The target is a fungal (Dikarya) peptidylprolyl isomerase, an enzyme that speeds cis-trans isomerization at proline. Its site combines aromatic and aliphatic side chains with charged ones, spread over strands, short helices and loops.

Target sequence: MAGRLVQVARSSLRSTTTPLSYRSFIRTFTSSSPRMGVEVKNIADGDGKNFPKKGGTVTMHYVGTLANGTKFDSSRDRGKPFVTEIGIGRVIKGWDEGVPQLSLGQKAILVCSADYAYGPRGVPGAIPPNATLNFEVELLKIN

Starting binder, a 72-residue minibinder with three helices: PSPAPSIGEIRELARYYIREIRRLKRRGKNEEAEKLIKFLLHKLQQFLSQAESEERAEMIRELLRIVRELRQ

Folding the sequences together gives this model.
């Protein structure tokens, strides 16, 4: 069953020109996620009041996809939410910084740059090098 | 939906990544080792939440303890 981890699709290198003004647009390649860090794209509001605190426990559902849309992990497919302490380095940096921005009940996509996920090496057999990871998350419980 | 991994498969996965983490740390690649530690902790916690027996849960908790000690 480690085979699920070895079947992660590699992210493609894509060539594209980033539209900046004028002659500074001569770069012919850009990463699939030029942002450093985590971007939170709201899907459904939470209560707007209760937010995770550093070191607190969160219970959440998530679906993780690569930039090409390939699903690499899903708590929903397993039928059990994921529980972790947040903000203290037990999970990738994109979650540690992104999940505390969500209020109880919120559903959002966390777009985690490679640096905020698994970096230039990736995880052999599981996550490609330099992969931006998208997580559709739902914050079910705080503490 | 994929079937849950066996106890043996969980052990094999853990041994593989623990070896890689140790190799990275010996080479001074501490940030890369930390990323693999986070990956493995996440997977082990996921397997723990799905554990259907105390024998499986106990084995996974032991692996979690081992991996947490690698951070040091």
């Amino acid at each position: 069953m480690a085979g699920r981890l070895v079947q992660v699709a590699r992210s493609s290198l894509r060539s594209t020109t980033t539209p900046l003004s004028y002659r500074s647009f001569i770069r012919t390649f850009t990463s699939s996620s030029p942002r450093m860090g985590v971007e939170v794209k709201n899907i459904a509001d939470g209560d707007g009041k209760n937010f995770p605190k550093k070191g607190g426990t969160v219970t959440m559902h998530y679906v993780g996809t690569l930039a090409n849309g390939t699903k690499f992990d899903s708590s929903r497919d397993r039928g059990k939410p994921f529980v972790t302490e947040i903000g203290i380095g037990r999970v990738i940096k994109g979650w540690d910084e992104g999940v505390p921005q969500l209020s109880l009940g919120q559903k959002a996509i966390l777009v985690c740059s490679a640096d905020y996920a698994y970096g230039p090496r990736g995880v052999p057999g599981a996550i490609p090098p330099n992969a931006t990871l998208n997580f559709e998350v739902e914050l079910l419980k705080i503490n | 939906p994929s079937p849950a991994p066996s106890i043996g498969e969980i052990r094999e996965l853990a041994r593989y990544y623990i070896r890689e983490i140790r190799r990275l740390k010996r080479r001074g690649k501490n940030e890369e080792a930390e990323k693999l530690i986070k990956f493995l902790l996440h997977k082990l916690q996921q397997f723990l939440s799905q554990a259907e027996s105390e024998e499986r849960a106990e084995m996974i908790r032991e692996l979690l303890r081992i991996v947490r000690e690698l951070r040091q």

Helix 2 makes most of the starting contacts. All structures and outcomes here are computed, with nothing measured in a lab. Each trial is compared with the parent, the best design so far, and swaps always name binder residues.

## Trial 1: L13F and L36Y

Binder L13 has no steady target contact, while L36 rests on target V123. Introducing L13F and L36Y is predicted to lower binding sharply. The variant has no reliable pose. Tyrosine may crowd the V123 loop, or phenylalanine may strain the binder's fold.

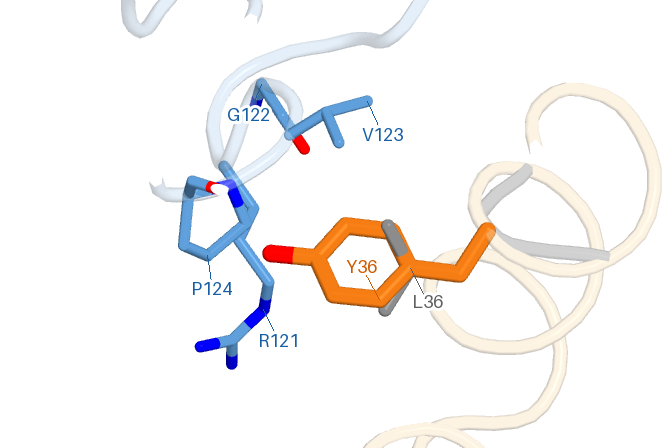
L36Y overlaid on the parent's pose near target R121 to P124, with the old side chain gray, the new one orange and target residues blue. These views use one predicted model apiece and draw its polar contacts as dashes; the text follows the consensus of the predictions, so the two can differ.

## Trial 2: Q46E

Binder Q46 hydrogen-bonds to target Y62 and R78. If the binder takes on Q46E, its predicted engagement is preserved, and the parent stays. E46 keeps the Y62 bond, meets F82 and forms a salt bridge with R78. Repulsion from nearby target D73 may cancel the gain.

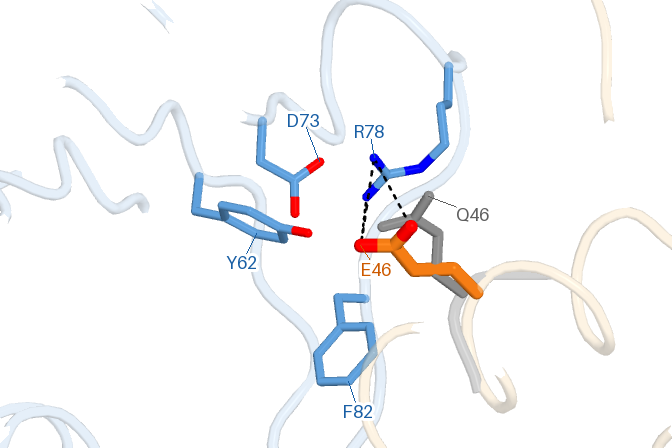
Q46E with target Y62, D73, R78 and F82.

## Trial 3: K35R and L64E

Binder K35 lies on target Y118 and G119 and hydrogen-bonds to the D115 backbone; L64 has no steady contact. With K35R and L64E, predicted binding improves, and both carry forward.

R35 repeats the lysine's contacts, and E64 finds no lasting partner. The pose shifts, bringing binder Q46 onto target F82 but costing hydrogen bonds to R78 and K80. These contacts don't clearly explain the gain.

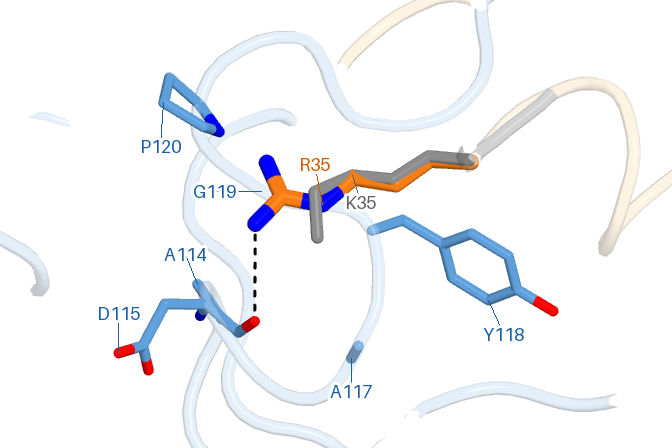
K35R with target D115, Y118 and G119.

## Trial 4: K38R and S49A

Binder K38 sits against target G89 and V91, and S49 grazes target K80. The K38R and S49A variant is expected to bind more tightly, and it becomes the parent.

R38 adds a hydrogen bond to the V91 backbone and a salt bridge with target D96, while A49's backbone bonds to K80. Binder L41 also settles on target R90, though R35 loses its D115 backbone bond. Arginine's reach and extra hydrogen-bond donors plausibly help, but neither swap is tested alone.

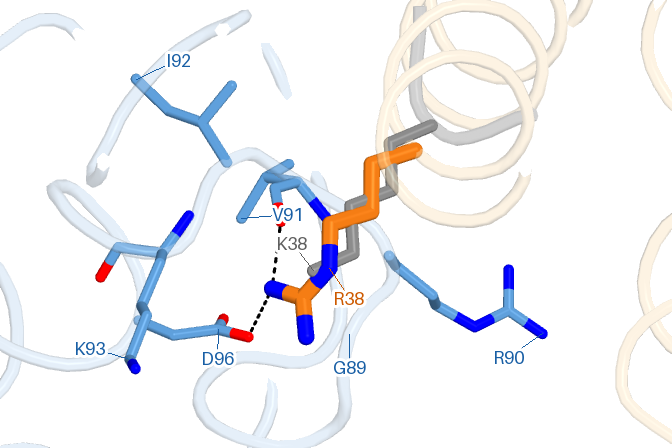
K38R with target G89, V91 and D96.

## Trial 5: Q46R and E64N

Binder Q46 now hydrogen-bonds to target Y62 and D73 and leans on R78 and F82; E64 now pairs with target R90. Introducing Q46R and E64N is predicted to weaken binding greatly. No dependable pose emerges. Arginine may be repelled by R78, and neutral asparagine cannot form the R90 salt bridge.

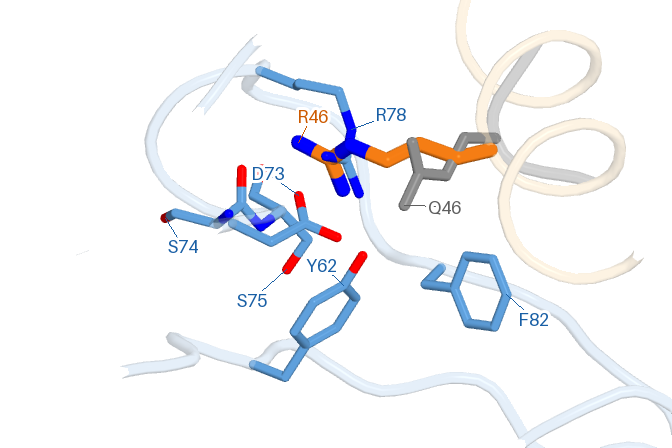
Q46R overlaid on the parent's pose, with target Y62, D73, R78 and F82.

## Trial 6: E9L and F47I

Binder E9 brushes target V8, near the target's N-terminus, and F47 presses against it. If the binder takes on E9L and F47I, its engagement will likely be severely impaired. The pose is uncertain. Losing so peripheral a contact hardly explains this; the binder's own packing may suffer.

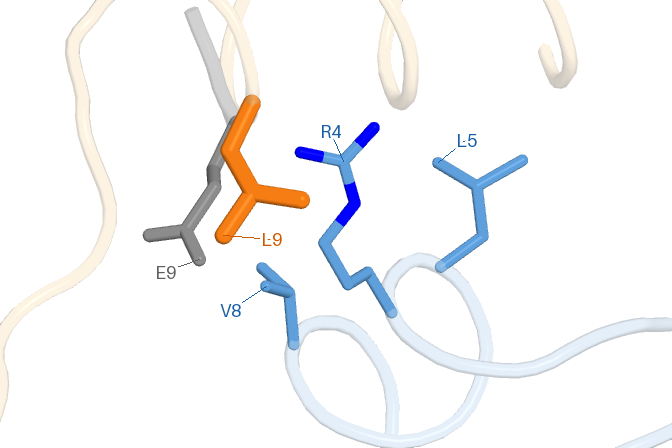
E9L overlaid on the parent's pose, with target R4, L5 and V8.

## Trial 7: Q45S

Binder Q45 touches target F82 and R90 and hydrogen-bonds to T84 and R90. With Q45S, predicted binding improves, and the swap is kept. S45 retains the F82 contact and a hydrogen bond to R90, but gives up T84. A smaller polar side chain may let helix 2 sit more comfortably, despite fewer contacts.

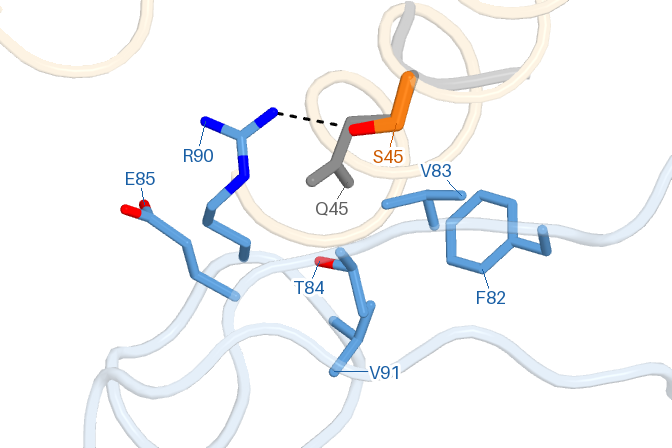
Q45S with target F82, T84 and R90.

## Trial 8: E32Y and R38K

Binder E32 forms a salt bridge with target R121, and R38 engages target G89, V91 and D96. The E32Y and R38K variant is expected to bind far less tightly.

Y32 lies against P120 and R121 without a charge pair. K38 still touches G89 and V91 but loses the backbone bond and the D96 bridge, and binder L41 leaves target R90. Positive charge alone may not suffice at 38, though E32Y could share the blame.

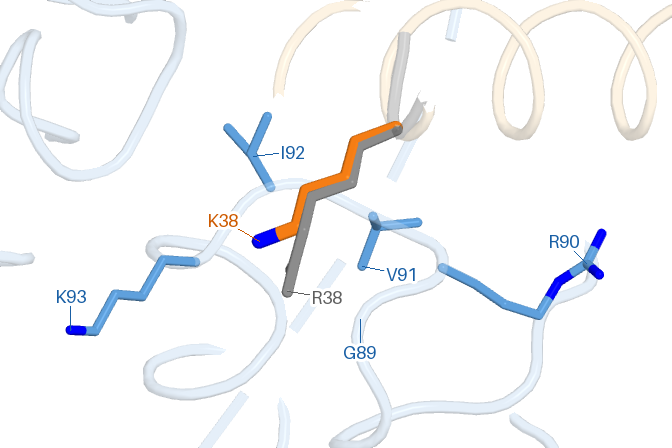
R38K with target G89 to K93, the old binder overlaid on the new pose.

## Trial 9: E32L and S45D

Binder E32 pairs with target R121, and S45 contacts target F82 and R90. Introducing E32L and S45D is predicted to lower binding steeply. The pose moves, neither new residue holds a contact, and binder R35 and Q46 lose polar links. Aspartate may be costly to bury beside F82, and leucine cannot pair with R121.

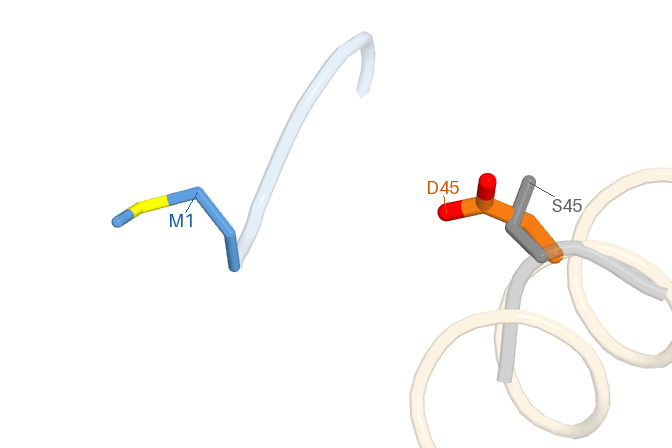
S45D with target M1, the old binder overlaid on the new pose.

## Trial 10: Q46E

In this parent, binder Q46 bonds to target Y62 and D73 and touches R78 and F82. If the binder takes on Q46E, its engagement will likely be preserved; the parent is unchanged. As in trial 2, E46 keeps Y62 and bridges to R78 while sitting near D73, so attraction and repulsion probably balance.

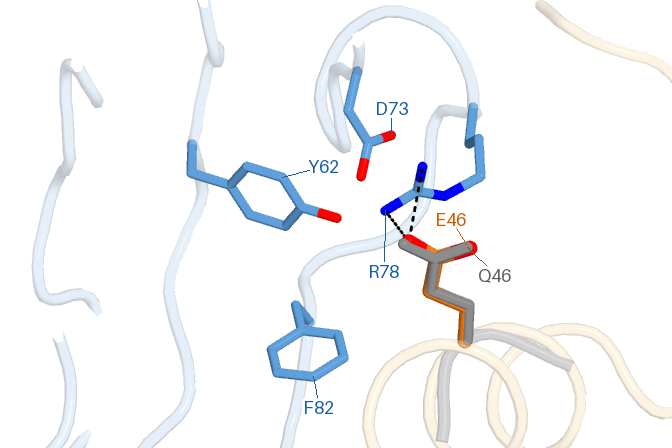
Q46E with target Y62, D73, R78 and F82.

## Trial 11: R23W

Binder R23, on helix 1, has no steady target contact. With R23W, predicted binding holds, and the parent stays. W23 finds no partner either. The salt bridge from binder E32 to target R121 disappears at no evident cost, suggesting it is dispensable here.

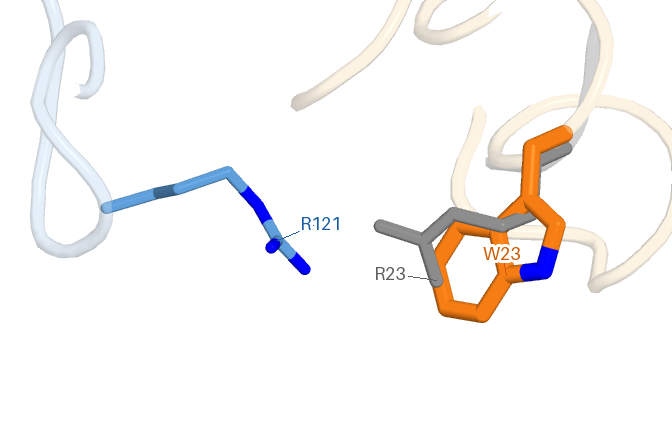
R23W with target R121.

## Trial 12: A49R and E64D

Binder A49 only skims target K80, and E64 pairs with target R90. The A49R and E64D variant is expected to bind much more weakly. It has no credible pose. Arginine may be repelled by K80, or the shorter aspartate may fall short of R90.

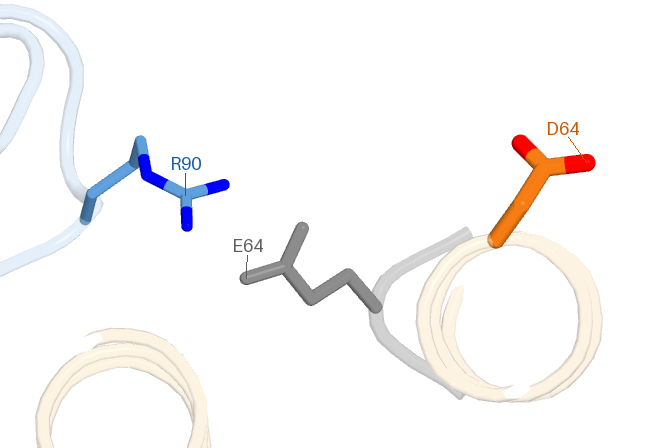
E64D overlaid on the parent's pose, with target R90.

## Trial 13: R35K

Binder R35 now forms a salt bridge with target D115 and lies on Y118 and G119. Introducing R35K is predicted to lower binding greatly. K35 keeps the packing but bonds to D115's backbone instead. This lone swap shows that arginine matters here, probably because its guanidinium group pairs better with the carboxylate.

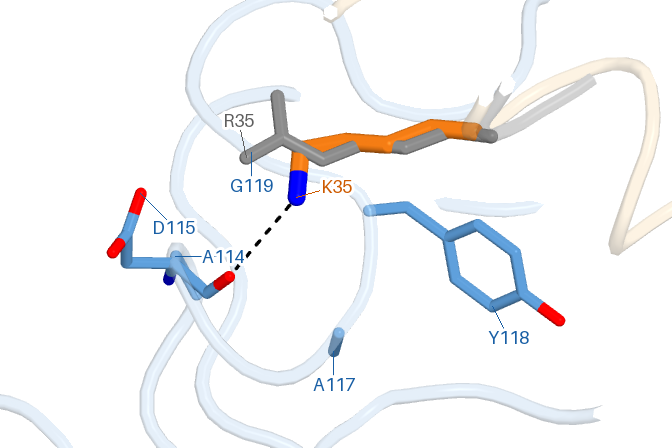
R35K with target D115, Y118 and G119, the old binder overlaid on the new pose.

## Trial 14: R38E and Q46K

Binder R38 bridges to target D96, and Q46 bonds to target Y62 and D73. If the binder takes on R38E and Q46K, its engagement will likely be badly impaired. No trustworthy pose results. Both swaps could set like charges together: E38 with D96, and K46 with target R78.

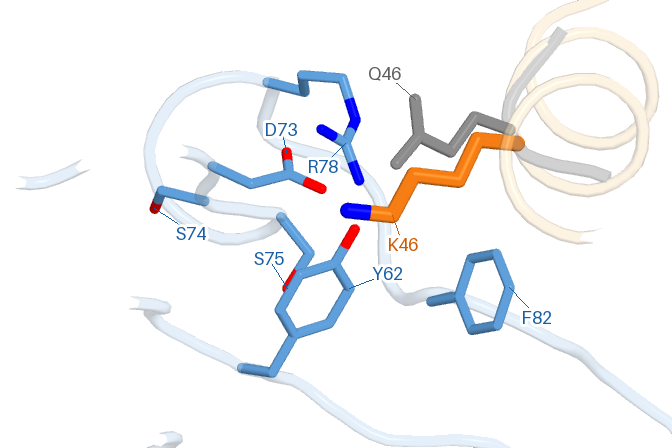
Q46K overlaid on the parent's pose, with target Y62, D73 and R78.

## Trial 15: R38W and H42I

Binder R38 holds target V91 and D96, while H42 hydrogen-bonds to target Y62 and nestles against F82 and W95. With R38W and H42I, predicted binding worsens drastically. The placement is unreliable. Tryptophan cannot form the salt bridge, and isoleucine offers neither a ring nor a bond to Y62; either loss could be responsible.

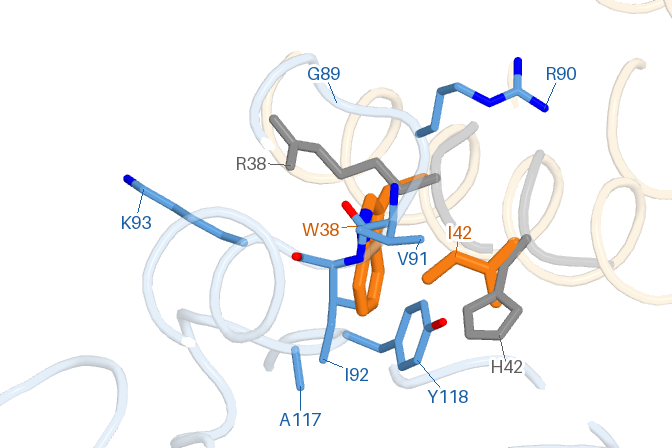
R38W and H42I overlaid on the parent's pose, with target G89 to K93, A117 and Y118.

## Trial 16: Y17F and Q50N

Binder Y17 rests on target V123, and Q50 lightly touches target R78. The Y17F and Q50N variant is expected to bind about as tightly as the parent, which stays. F17 keeps the V123 contact, so the hydroxyl seems unnecessary. N50 remains at the rim, grazing R78 and K80.

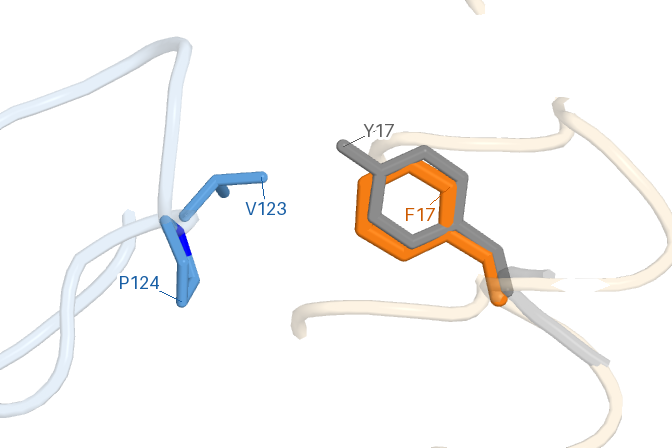
Y17F with target V123 and P124.

## Trial 17: R38G and A49E

Binder R38 contacts target G89, V91 and D96, and A49 brushes target K80. Introducing R38G and A49E is predicted to cut binding sharply. The variant finds no convincing pose. Glycine removes the side chain and may loosen helix 2, though glutamate's part is unresolved.

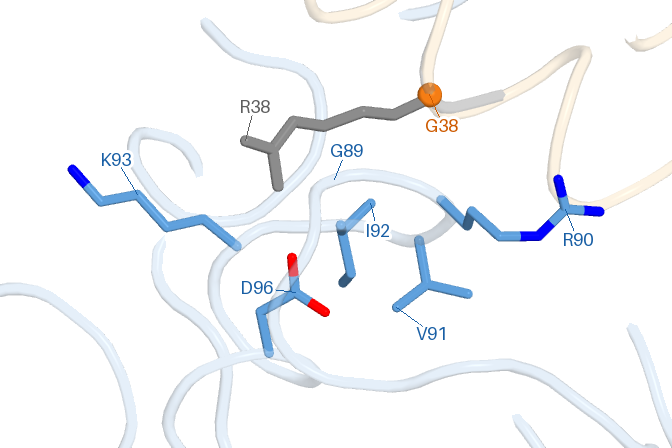
R38G overlaid on the parent's pose, with target G89, V91 and D96.

## Trial 18: E9L and E32S

Binder E9 has no steady contact in this parent, and E32 pairs with target R121. If the binder takes on E9L and E32S, its engagement will likely be heavily impaired. The pose is unresolved. Since the R121 bridge seemed dispensable in trial 11, contacts alone don't explain this.

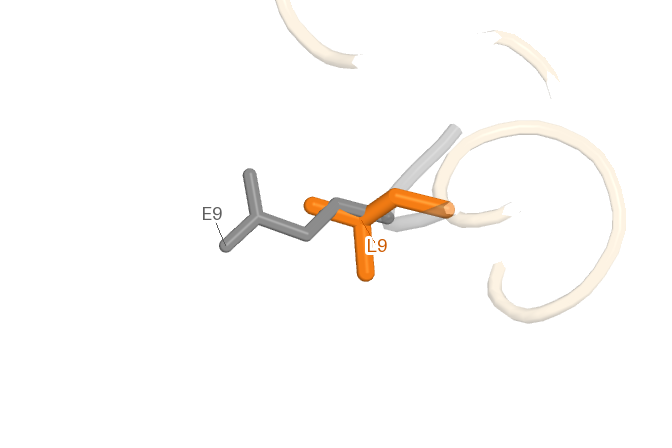
E9L overlaid on the parent's pose, with no target residue close enough to draw.

## Trial 19: E32R and R38S

Binder E32 and R38 form salt bridges with target R121 and D96, respectively. With E32R and R38S, predicted binding worsens greatly. The pose cannot be trusted. R32 would face a like charge, and serine is probably too short to reach D96.

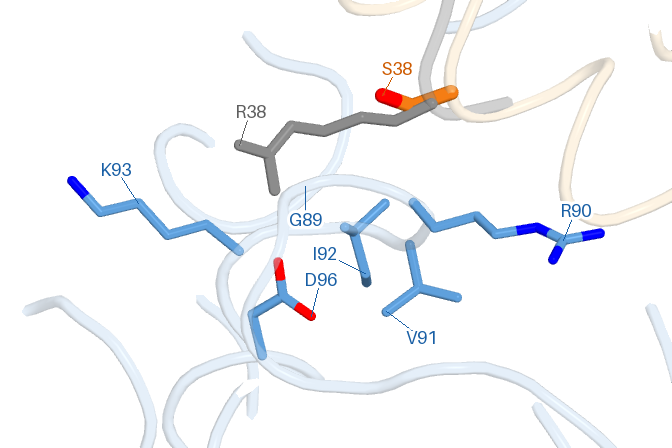
R38S with target G89, V91 and D96.

## The resulting design

The best design comes from trial 7 and carries K35R, K38R, Q45S, S49A and L64E. It is predicted to bind far better than the start, with a confidently modelled interface.

Final sequence: PSPAPSIGEIRELARYYIREIRRLKRRGKNEEAERLIRFLLHKLSQFLAQAESEERAEMIRELERIVRELRQ

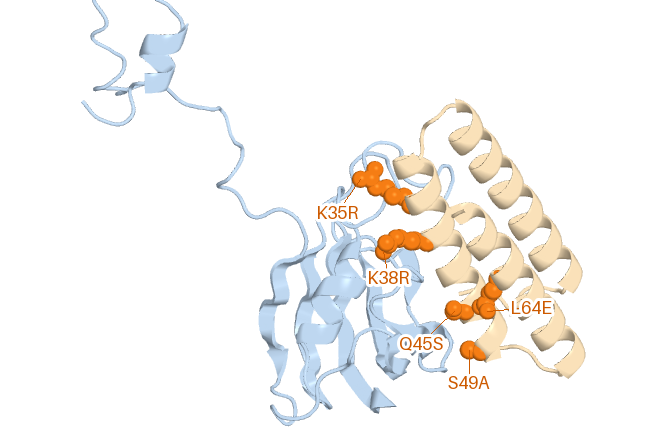
The final complex, with the target pale blue, the binder pale orange and the changed side chains as orange spheres.

## What this target wants

The predictions favor a binder anchored through helix 2. The clearest preferences, each tested alone, are arginine over lysine at 35, facing target D115, and serine over glutamine at 45, beside target F82 and R90. Arginine also appears favored at 38, reaching target V91 and D96, although every replacement came with another swap.

Binder H42 sits among target Y62, F82 and W95, while Y17, L36 and F39 cover target V123 with nonpolar surface. Position 46 accepts glutamine or glutamate, and 17 appears to accept phenylalanine. The best design also has glutamates at 32 and 64, facing target R121 and R90.

On the weaker evidence of paired swaps, the predictions disfavor positive charge at 32, 46 or 49, near the target's basic residues. They also count against aspartate at 45, tyrosine at 36, isoleucine at 42, leucine at 9 and shorter side chains at 64.